User: Which surface does this nanobody cover on its target, a bacterial response regulatory domain-containing protein?

Target: MPRVLIVDDNLMNLELVSFLLEADGIEVVSVPDAHSALRDIRSFQPELILMDIQLPDIDGLTLTRQLKADPSTRHMAVVAFTAYAMKGDEARMLEAGCDGYIAKPIEIGSFTKTIRNHLAKNRSHT

Starting nanobody: QVQLQESGGGLVQAGGSLRLSCTVSGRLGNLDITGWFRQAAGKGREFVAAMFKVNGATYHTDSVKGRFTISKDSAKNTMYLQMNSLKPEDTAVYYCAHFGLTYSGGAYRGTKNWGQGTQVTVSS

In silico complex, binder last:
């Protein structure tokens, strides 16, 4: 069963994304900030992290760089999850090591397929 | 433990209407979502509509917008799916679903519960 960690401080985003993914047989843990994410990454061992870039405590791109630098977590896909998708932001996300991005608000009809595609791509490299 | 019971399925002519009911029992959280999924023969389960307890917001898949309406009667612990202008492609087993988020140790964890399903058949 695929495991996805969602990092977002907006409860509506957590609720909606968890609902869609759980309905498709994806196990989800959701956390509101970067400190909670770091704690739960170790115990949950997600295959994919849906990372809000604008977190209340630590910049999500900073957290992404940390995860990609660490041999124990670098295999985890990180997909940026943001309302903030200006041209320079995409370059910053790729430079930090993000494996893709999803703009808010999500497209309900395609969201689960997009996550499944990232999961399949990541599994081909492990 | 959340338990779900669907009813109201049946056979109907294209253009007709049905109302599905889902009675929900057990412990409900404040981040609960209740909704409907459907599975046509030989296909995967697909999202139809959902209602979020937090703000009462509703969501519908594009193919049912304007035709299906999700609602609830909190006094009866019952959720409804009103299906109007039914089409043969709406033929499926319809499942009531409940998803809850439990907050513990700084994280939200999902629980999911499904009903047994109710058949909706739309003849041309």
């Amino acid at each position: 069963m695929p495991r996805v960690l969602i990092v977002d401080d907006n409860l509506m985003n957590l609720e909606l994304v968890s609902f869609l993914l759980e309905a498709d047989g994806i196990e989800v843990v959701s956390v509101p900030d970067a400190h909670s994410a770091l704690r739960d990454i170790r115990s949950f061992q997600p295959e994919l992290i849906l990372m809000d870039i604008q977190l209340p405590d630590i910049d999500g791109l900073t957290l992404t760089r940390q995860l990609k630098a660490d041999p124990s977590t670098r295999h985890m896909a990180v997909v940026a999850f943001t309302a903030y998708a200006m041209k320079g932001d995409e370059a910053r996300m790729l430079e930090a090591g993000c494996d893709g991005y999803i703009a808010k608000p999500i497209e309900i009809g395609s969201f689960t397929k997009t996550i499944r595609n990232h999961l399949a791509k990541n599994r081909s490299h492990t | 433990q959340v338990q779900l019971q669907e009813s109201g399925g049946g056979l109907v002519q294209a253009g007709g209407s049905l109302r599905l009911s889902c009675t929900v029992s057990g412990r409900l959280g404040n981040l609960d979502i209740t909704g409907w999924f459907r599975q046509a023969a030989g296909k995967g389960r697909e999202f139809v509509a959902a209602m979020f307890k937090v703000n009462g917001a509703t969501y519908h898949t594009d193919s049912v917008k304007g035709r299906f309406t999700i609602s609830k009667d909190s006094a009866k612990n019952t959720m409804y799916l009103q299906m109007n202008s039914l089409k043969p492609e709406d033929t499926a087993v319809y499942y009531c679903a409940h998803f809850g988020l439990t907050y513990s140790g700084g994280a939200y964890r999902g629980t999911k519960n499904w009903g047994q399903g109710t058949q909706v058949t739309v003849s041309s």

Expert: It covers mainly the target helix running from Leu11 to Ala23, with CDR3 reaching the strand at Ser30 and another helix at Arg39. Numbering is sequential along each chain, not by an antibody scheme. All structures and outcomes here are a model's predictions, plausible but untested.

User: What happens to the nanobody with valine in place of Ile33, threonine in place of Gly106 and leucine in place of Gly110?

Expert: This design underperforms in silico, so the start remains the parent sequence. Val33 keeps its contacts and Leu110 settles against target Ser18 and Glu22, but CDR3 loses its backbone hydrogen bonds to target Arg39, a possible cause.

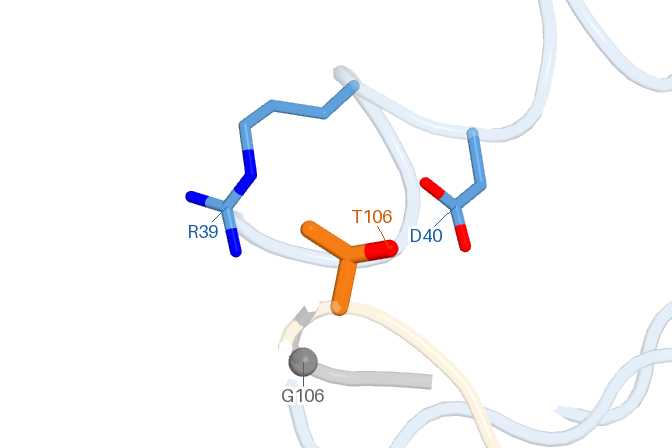
Threonine in place of Gly106 near target Arg39 and Asp40, with the old residue gray, the new orange and the target blue. Each close-up shows one of several predicted models, with close polar atoms joined by dashes; the text goes by what most predictions agree on, which may be fewer bonds.

User: What about arginine in place of Phe52, tyrosine in place of Gly106 and valine in place of Tyr108?

Expert: The modelled interaction barely changes, and the parent sequence stays. Arg52 forms a salt bridge with target Glu15, and Tyr106 hydrogen-bonds to target Asp40. Val108 retains backbone pairing with target Ser30 but gives up the ring's packing on Leu11 and Leu14. Gains and losses may cancel.

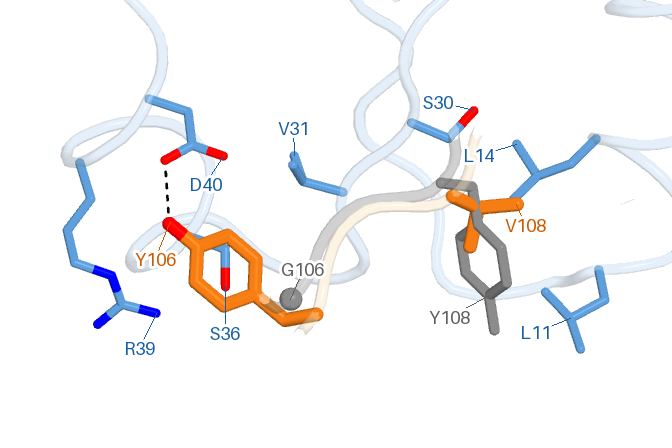
Tyrosine in place of Gly106 and valine in place of Tyr108, with target Leu11, Leu14, Ser30 and Asp40.

User: And tyrosine in place of Ile33 with aspartate in place of Phe99?

Expert: The pair is predicted to destabilize the complex greatly and is dropped. Both original residues touch target Phe19, where extra bulk or a buried charge could be costly, but the new binding geometry is too uncertain to interpret.

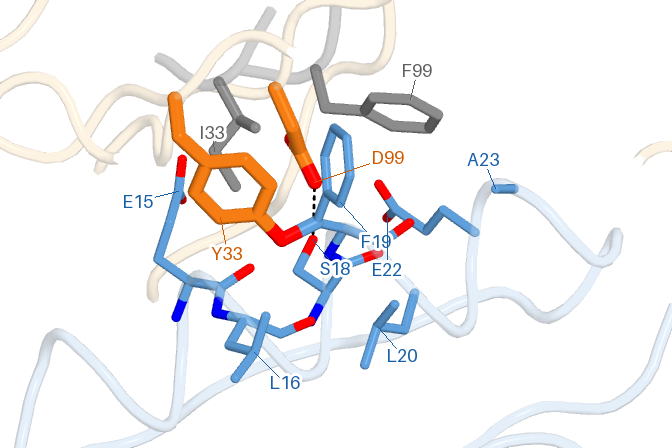
Tyrosine in place of Ile33 and aspartate in place of Phe99, around target Glu15, Phe19 and Ala23.

User: How about leucine in place of Phe99 and serine in place of Ala107?

Expert: The modelled interaction gets much stronger, making this the parent sequence. In CDR3, Leu99 trades target Ala23 for Ser18 and Glu22 while staying on Phe19. Ser107 hydrogen-bonds to target Asp40, which alanine only grazed. Either edit could be responsible, and the gain comes despite binder Lys112 losing its salt bridge to target Glu22.

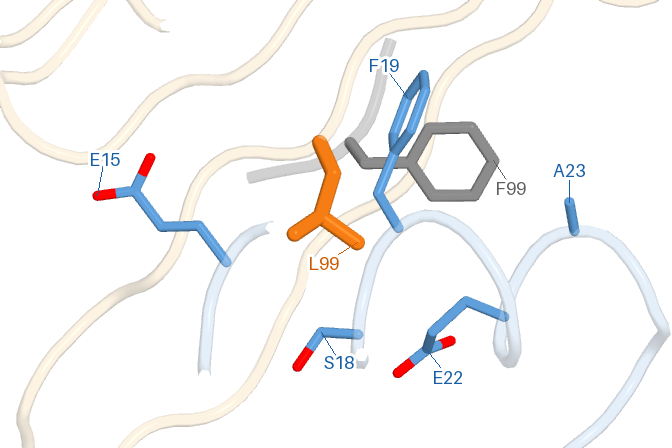
Leucine in place of Phe99, beside target Ser18, Phe19 and Glu22.

User: What follows from isoleucine in place of Leu101 and asparagine in place of Gly106?

Expert: This design underperforms badly in silico and is discarded. Ile101 still touches target Glu15 but no longer Leu14, perhaps because it branches closer to the backbone. Asn106 exchanges the backbone bond to target Arg39 for a hydrogen bond to Ser36.

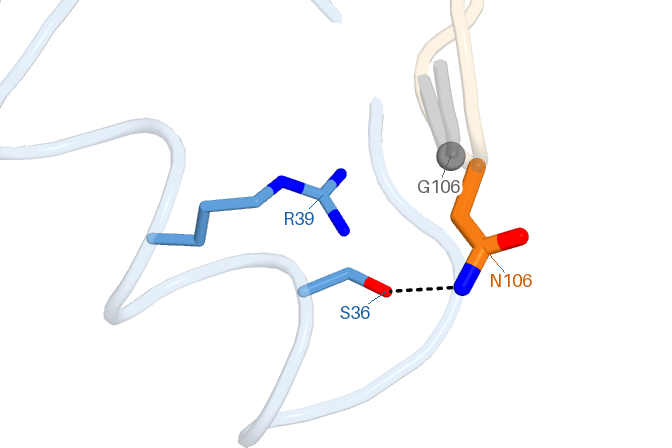
Asparagine in place of Gly106, with target Ser36 and Arg39.

User: And glutamate in place of Gly106 with tyrosine in place of Lys112?

Expert: Predicted stability holds level, so neither is kept. Glu106 replaces the backbone bond to target Arg39 with a salt bridge, while Tyr112 adds packing and a hydrogen bond at target Phe19. Exposed polar contacts may only repay the cost of displacing water.

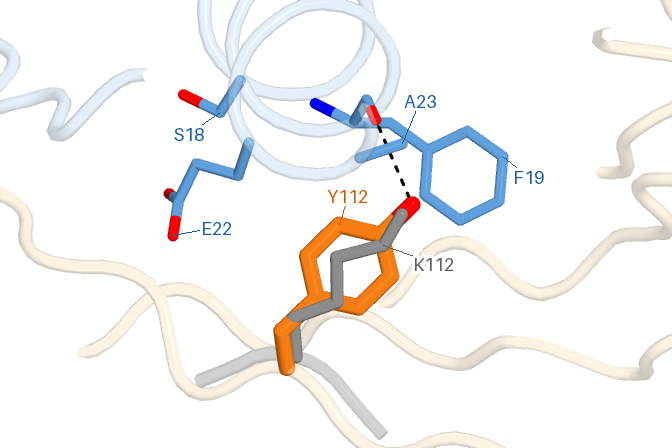
Tyrosine in place of Lys112, near target Phe19, Glu22 and Ala23.

User: What of leucine in place of Ile33, tryptophan in place of Phe52 and tyrosine in place of Gly110?

Expert: The modelled interaction gets far weaker, and the parent sequence stands. Trp52 hydrogen-bonds to target Glu15, and Tyr110 to target Ser18 and Ser30. However, positions 33 and 52 both leave target Leu16, and binder Leu101 loses target Leu14 and Glu15. The larger rings may displace existing packing.

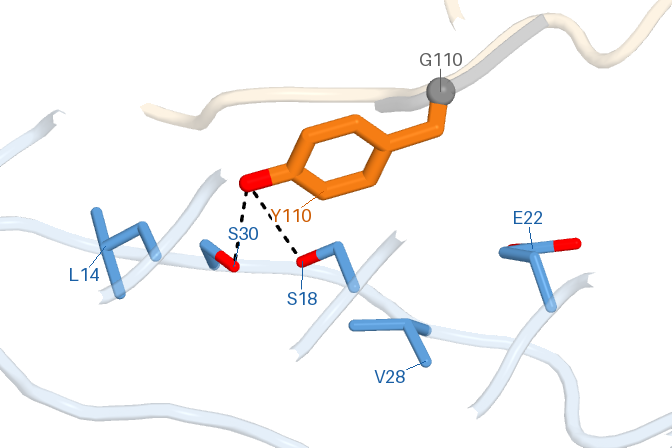
Tyrosine in place of Gly110, with target Ser18, Glu22 and Ser30.

User: How do valine in place of Phe52, serine in place of Leu101 and tyrosine in place of Gly106 fare?

Expert: They are predicted to destabilize the complex and are left out. Val52 in CDR2 no longer reaches target Met12 or Leu16, Ser101 has no lasting contact, and Tyr106 leans on target Arg39 without the backbone bond. Reduced hydrophobic coverage is a plausible cause.

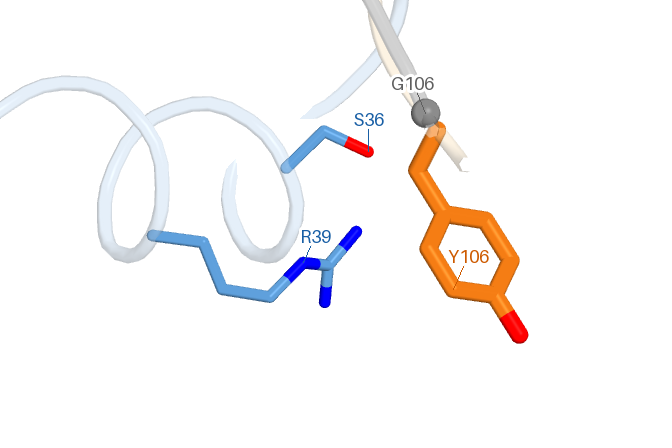
Tyrosine in place of Gly106, near target Ser36 and Arg39.

User: And serine in place of Thr34, phenylalanine in place of Tyr59 and serine in place of Gly106?

Expert: This design matches the parent sequence in silico without replacing it. Position 34 remains peripheral, and Phe59 keeps target Ile108 while losing Leu16. Ser106 hydrogen-bonds to target Ser36 and Asp40 instead of Arg39, possibly an even trade.

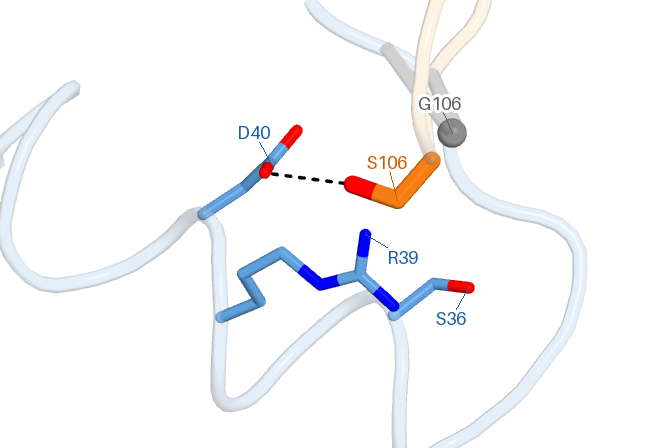
Serine in place of Gly106, among target Ser36, Arg39 and Asp40.

User: What about asparagine in place of Ile33 with methionine in place of Thr34?

Expert: The modelled interaction gets markedly weaker, so both are dropped. In CDR1, Ile33 lies against target Leu16 and Phe19, whereas polar Asn33 hardly engages the helix. Met34, like threonine, only brushes target Phe19, which makes position 33 the likelier cause.

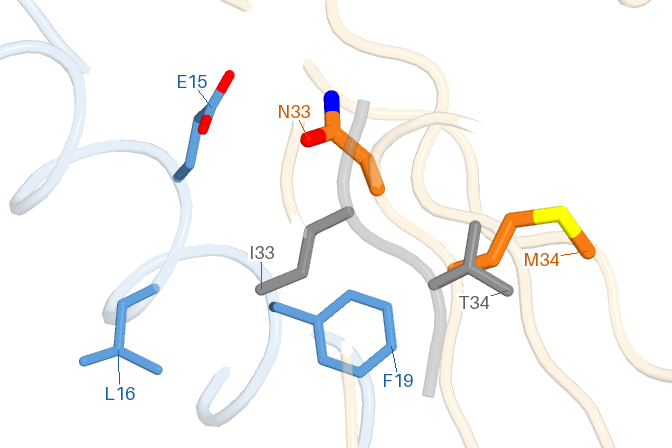
Asparagine in place of Ile33 and methionine in place of Thr34, with target Glu15, Leu16 and Phe19.

User: And phenylalanine in place of Leu31 with tyrosine in place of Arg109?

Expert: These underperform in silico and are not adopted. Phe31 keeps target Leu11 but loses Glu15, while Tyr109 rests on target Val29 just as arginine does. Removing a positive charge near this acidic surface might matter, though the contacts settle little.

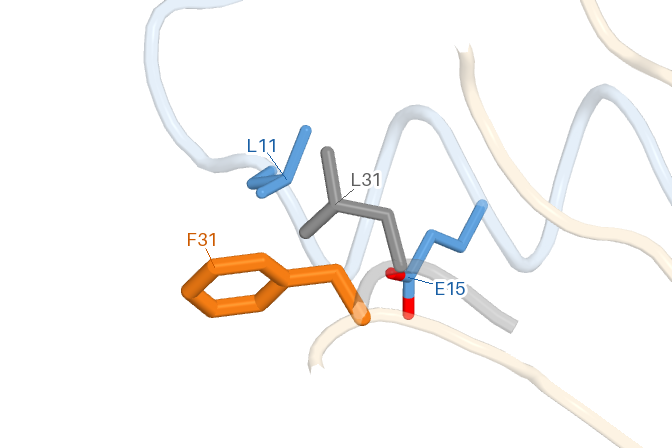
Phenylalanine in place of Leu31, beside target Leu11 and Glu15.

User: What happens with leucine in place of Tyr59 and glutamate in place of Tyr108?

Expert: Destabilization is predicted, and the parent sequence stays. Leu59 preserves contact with target Leu16 and Ile108. Glu108 keeps backbone pairing with target Ser30 but loses packing on Leu11, Leu14 and Pro32. The earlier valine design also lacked the ring yet held level, so charge beside this hydrophobic patch may be the problem.

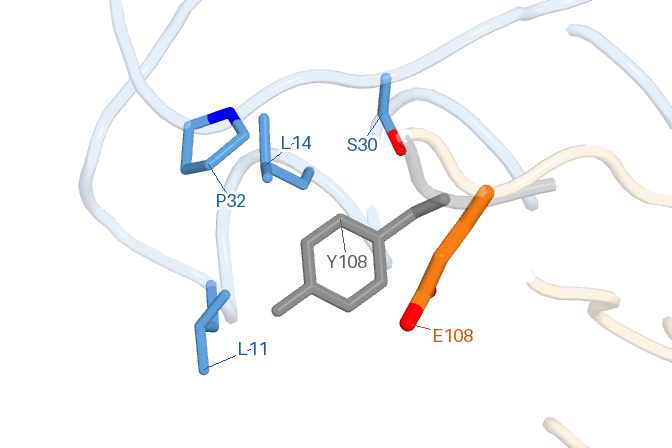
Glutamate in place of Tyr108, with target Leu11, Leu14, Ser30 and Pro32.

User: How about methionine in place of Phe52, glycine in place of Leu99 and aspartate in place of Gly105?

Expert: The modelled interaction is essentially unchanged, and none is carried forward. Met52 covers target Met12, Glu15 and Leu16 as phenylalanine does. Gly99 surrenders leucine's packing, while Asp105 gains a backbone bond to target Arg39. That may compensate, or Leu99 may matter less than its contacts suggest.

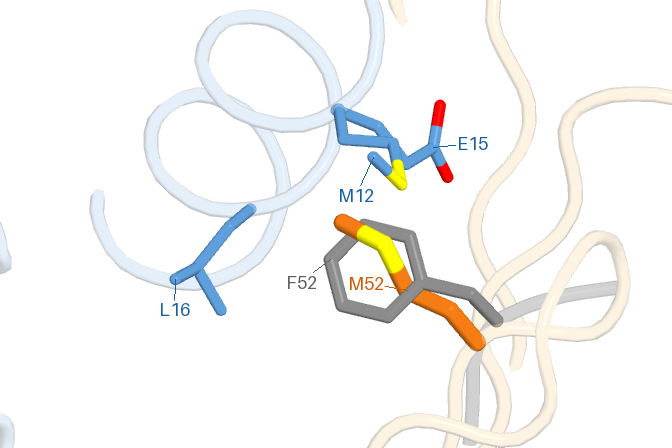
Methionine in place of Phe52, against target Met12, Glu15 and Leu16.

User: And arginine in place of Lys53, leucine in place of Gly100 and methionine in place of Lys112?

Expert: This design outperforms the parent sequence in silico and takes its place. Met112 adds target Phe19 to lysine's contacts with Glu22 and Ala23. Tyrosine also reached that ring without a net gain, so this packing may not be the whole explanation. Arg53 and Leu100 make no persistent target contact but could influence loop shape.

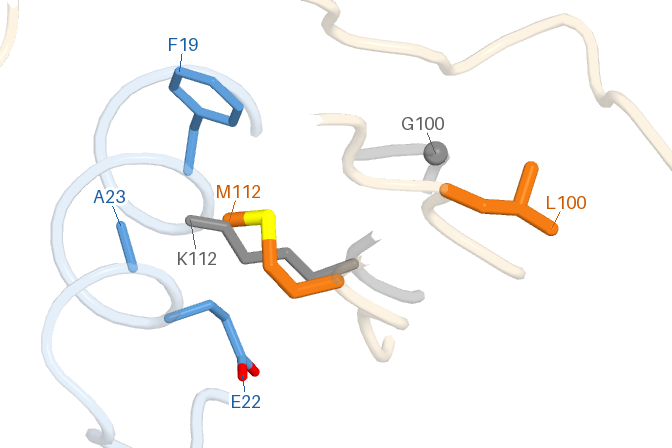
Methionine in place of Lys112 and leucine in place of Gly100, with target Phe19, Glu22 and Ala23.

User: What about isoleucine in place of Thr34 and glycine in place of Asn55?

Expert: They are predicted to stabilize the complex, and both are kept. Ile34 still only skims target Phe19, and Gly55 loses a faint contact with target Met12. The effect may be indirect, since binder Leu31 now meets target Glu15 and binder Ile33 regains target Leu16.

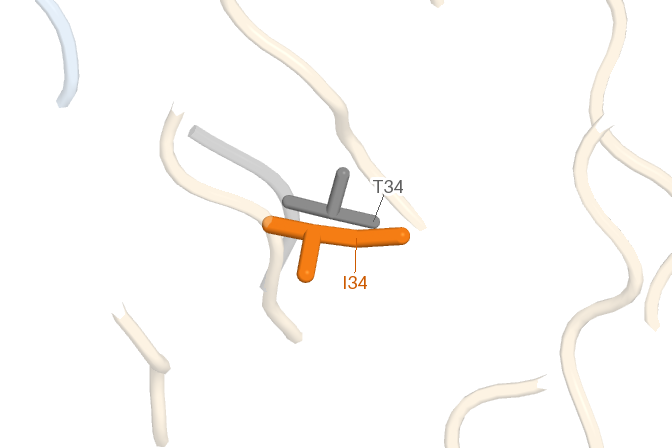
Isoleucine in place of Thr34, with no target residue close enough to draw.

User: Which design comes out best overall?

Expert: That last one, which far outperforms the start in silico and has a confidently predicted interface. It carries Ile34, Arg53, Gly55, Leu99, Leu100, Ser107 and Met112.

Final nanobody: QVQLQESGGGLVQAGGSLRLSCTVSGRLGNLDIIGWFRQAAGKGREFVAAMFRVGGATYHTDSVKGRFTISKDSAKNTMYLQMNSLKPEDTAVYYCAHLLLTYSGGSYRGTMNWGQGTQVTVSS

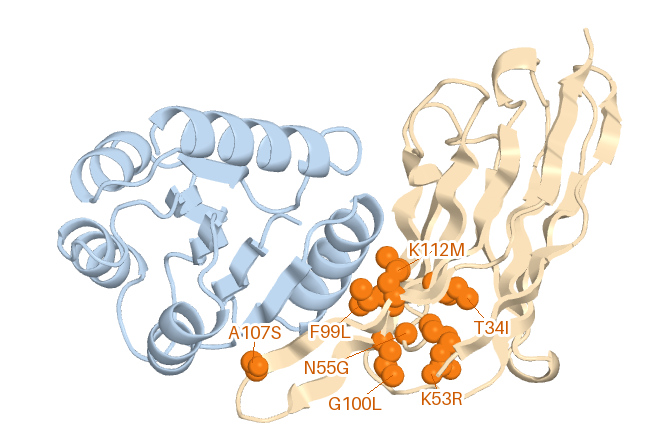
The final complex, with the target pale blue, the binder pale orange and side chains that differ from the start as orange spheres.

User: What does this target want from a binder?

Expert: The predictions favor hydrophobic side chains around target Phe19, supplied by binder Ile33, Leu99, Met112 and framework Phe37 and Phe47. Along the same helix, binder Leu31, Phe52, Leu101 and Tyr108 cover target Leu11, Met12, Leu14 and Glu15. At the polar edge, the favored arrangement has binder Ser107 hydrogen-bonding to target Asp40, with the backbones of binder Gly106 and Tyr108 holding target Arg39 and Ser30.

Because edits always come in groups, the cautions are tentative. The predictions disfavor designs that replace binder Ile33 or Leu101, enlarge Gly110, or put an acid at 99 or 108, and they show no net reward for added hydrogen bonds or salt bridges when existing packing is lost.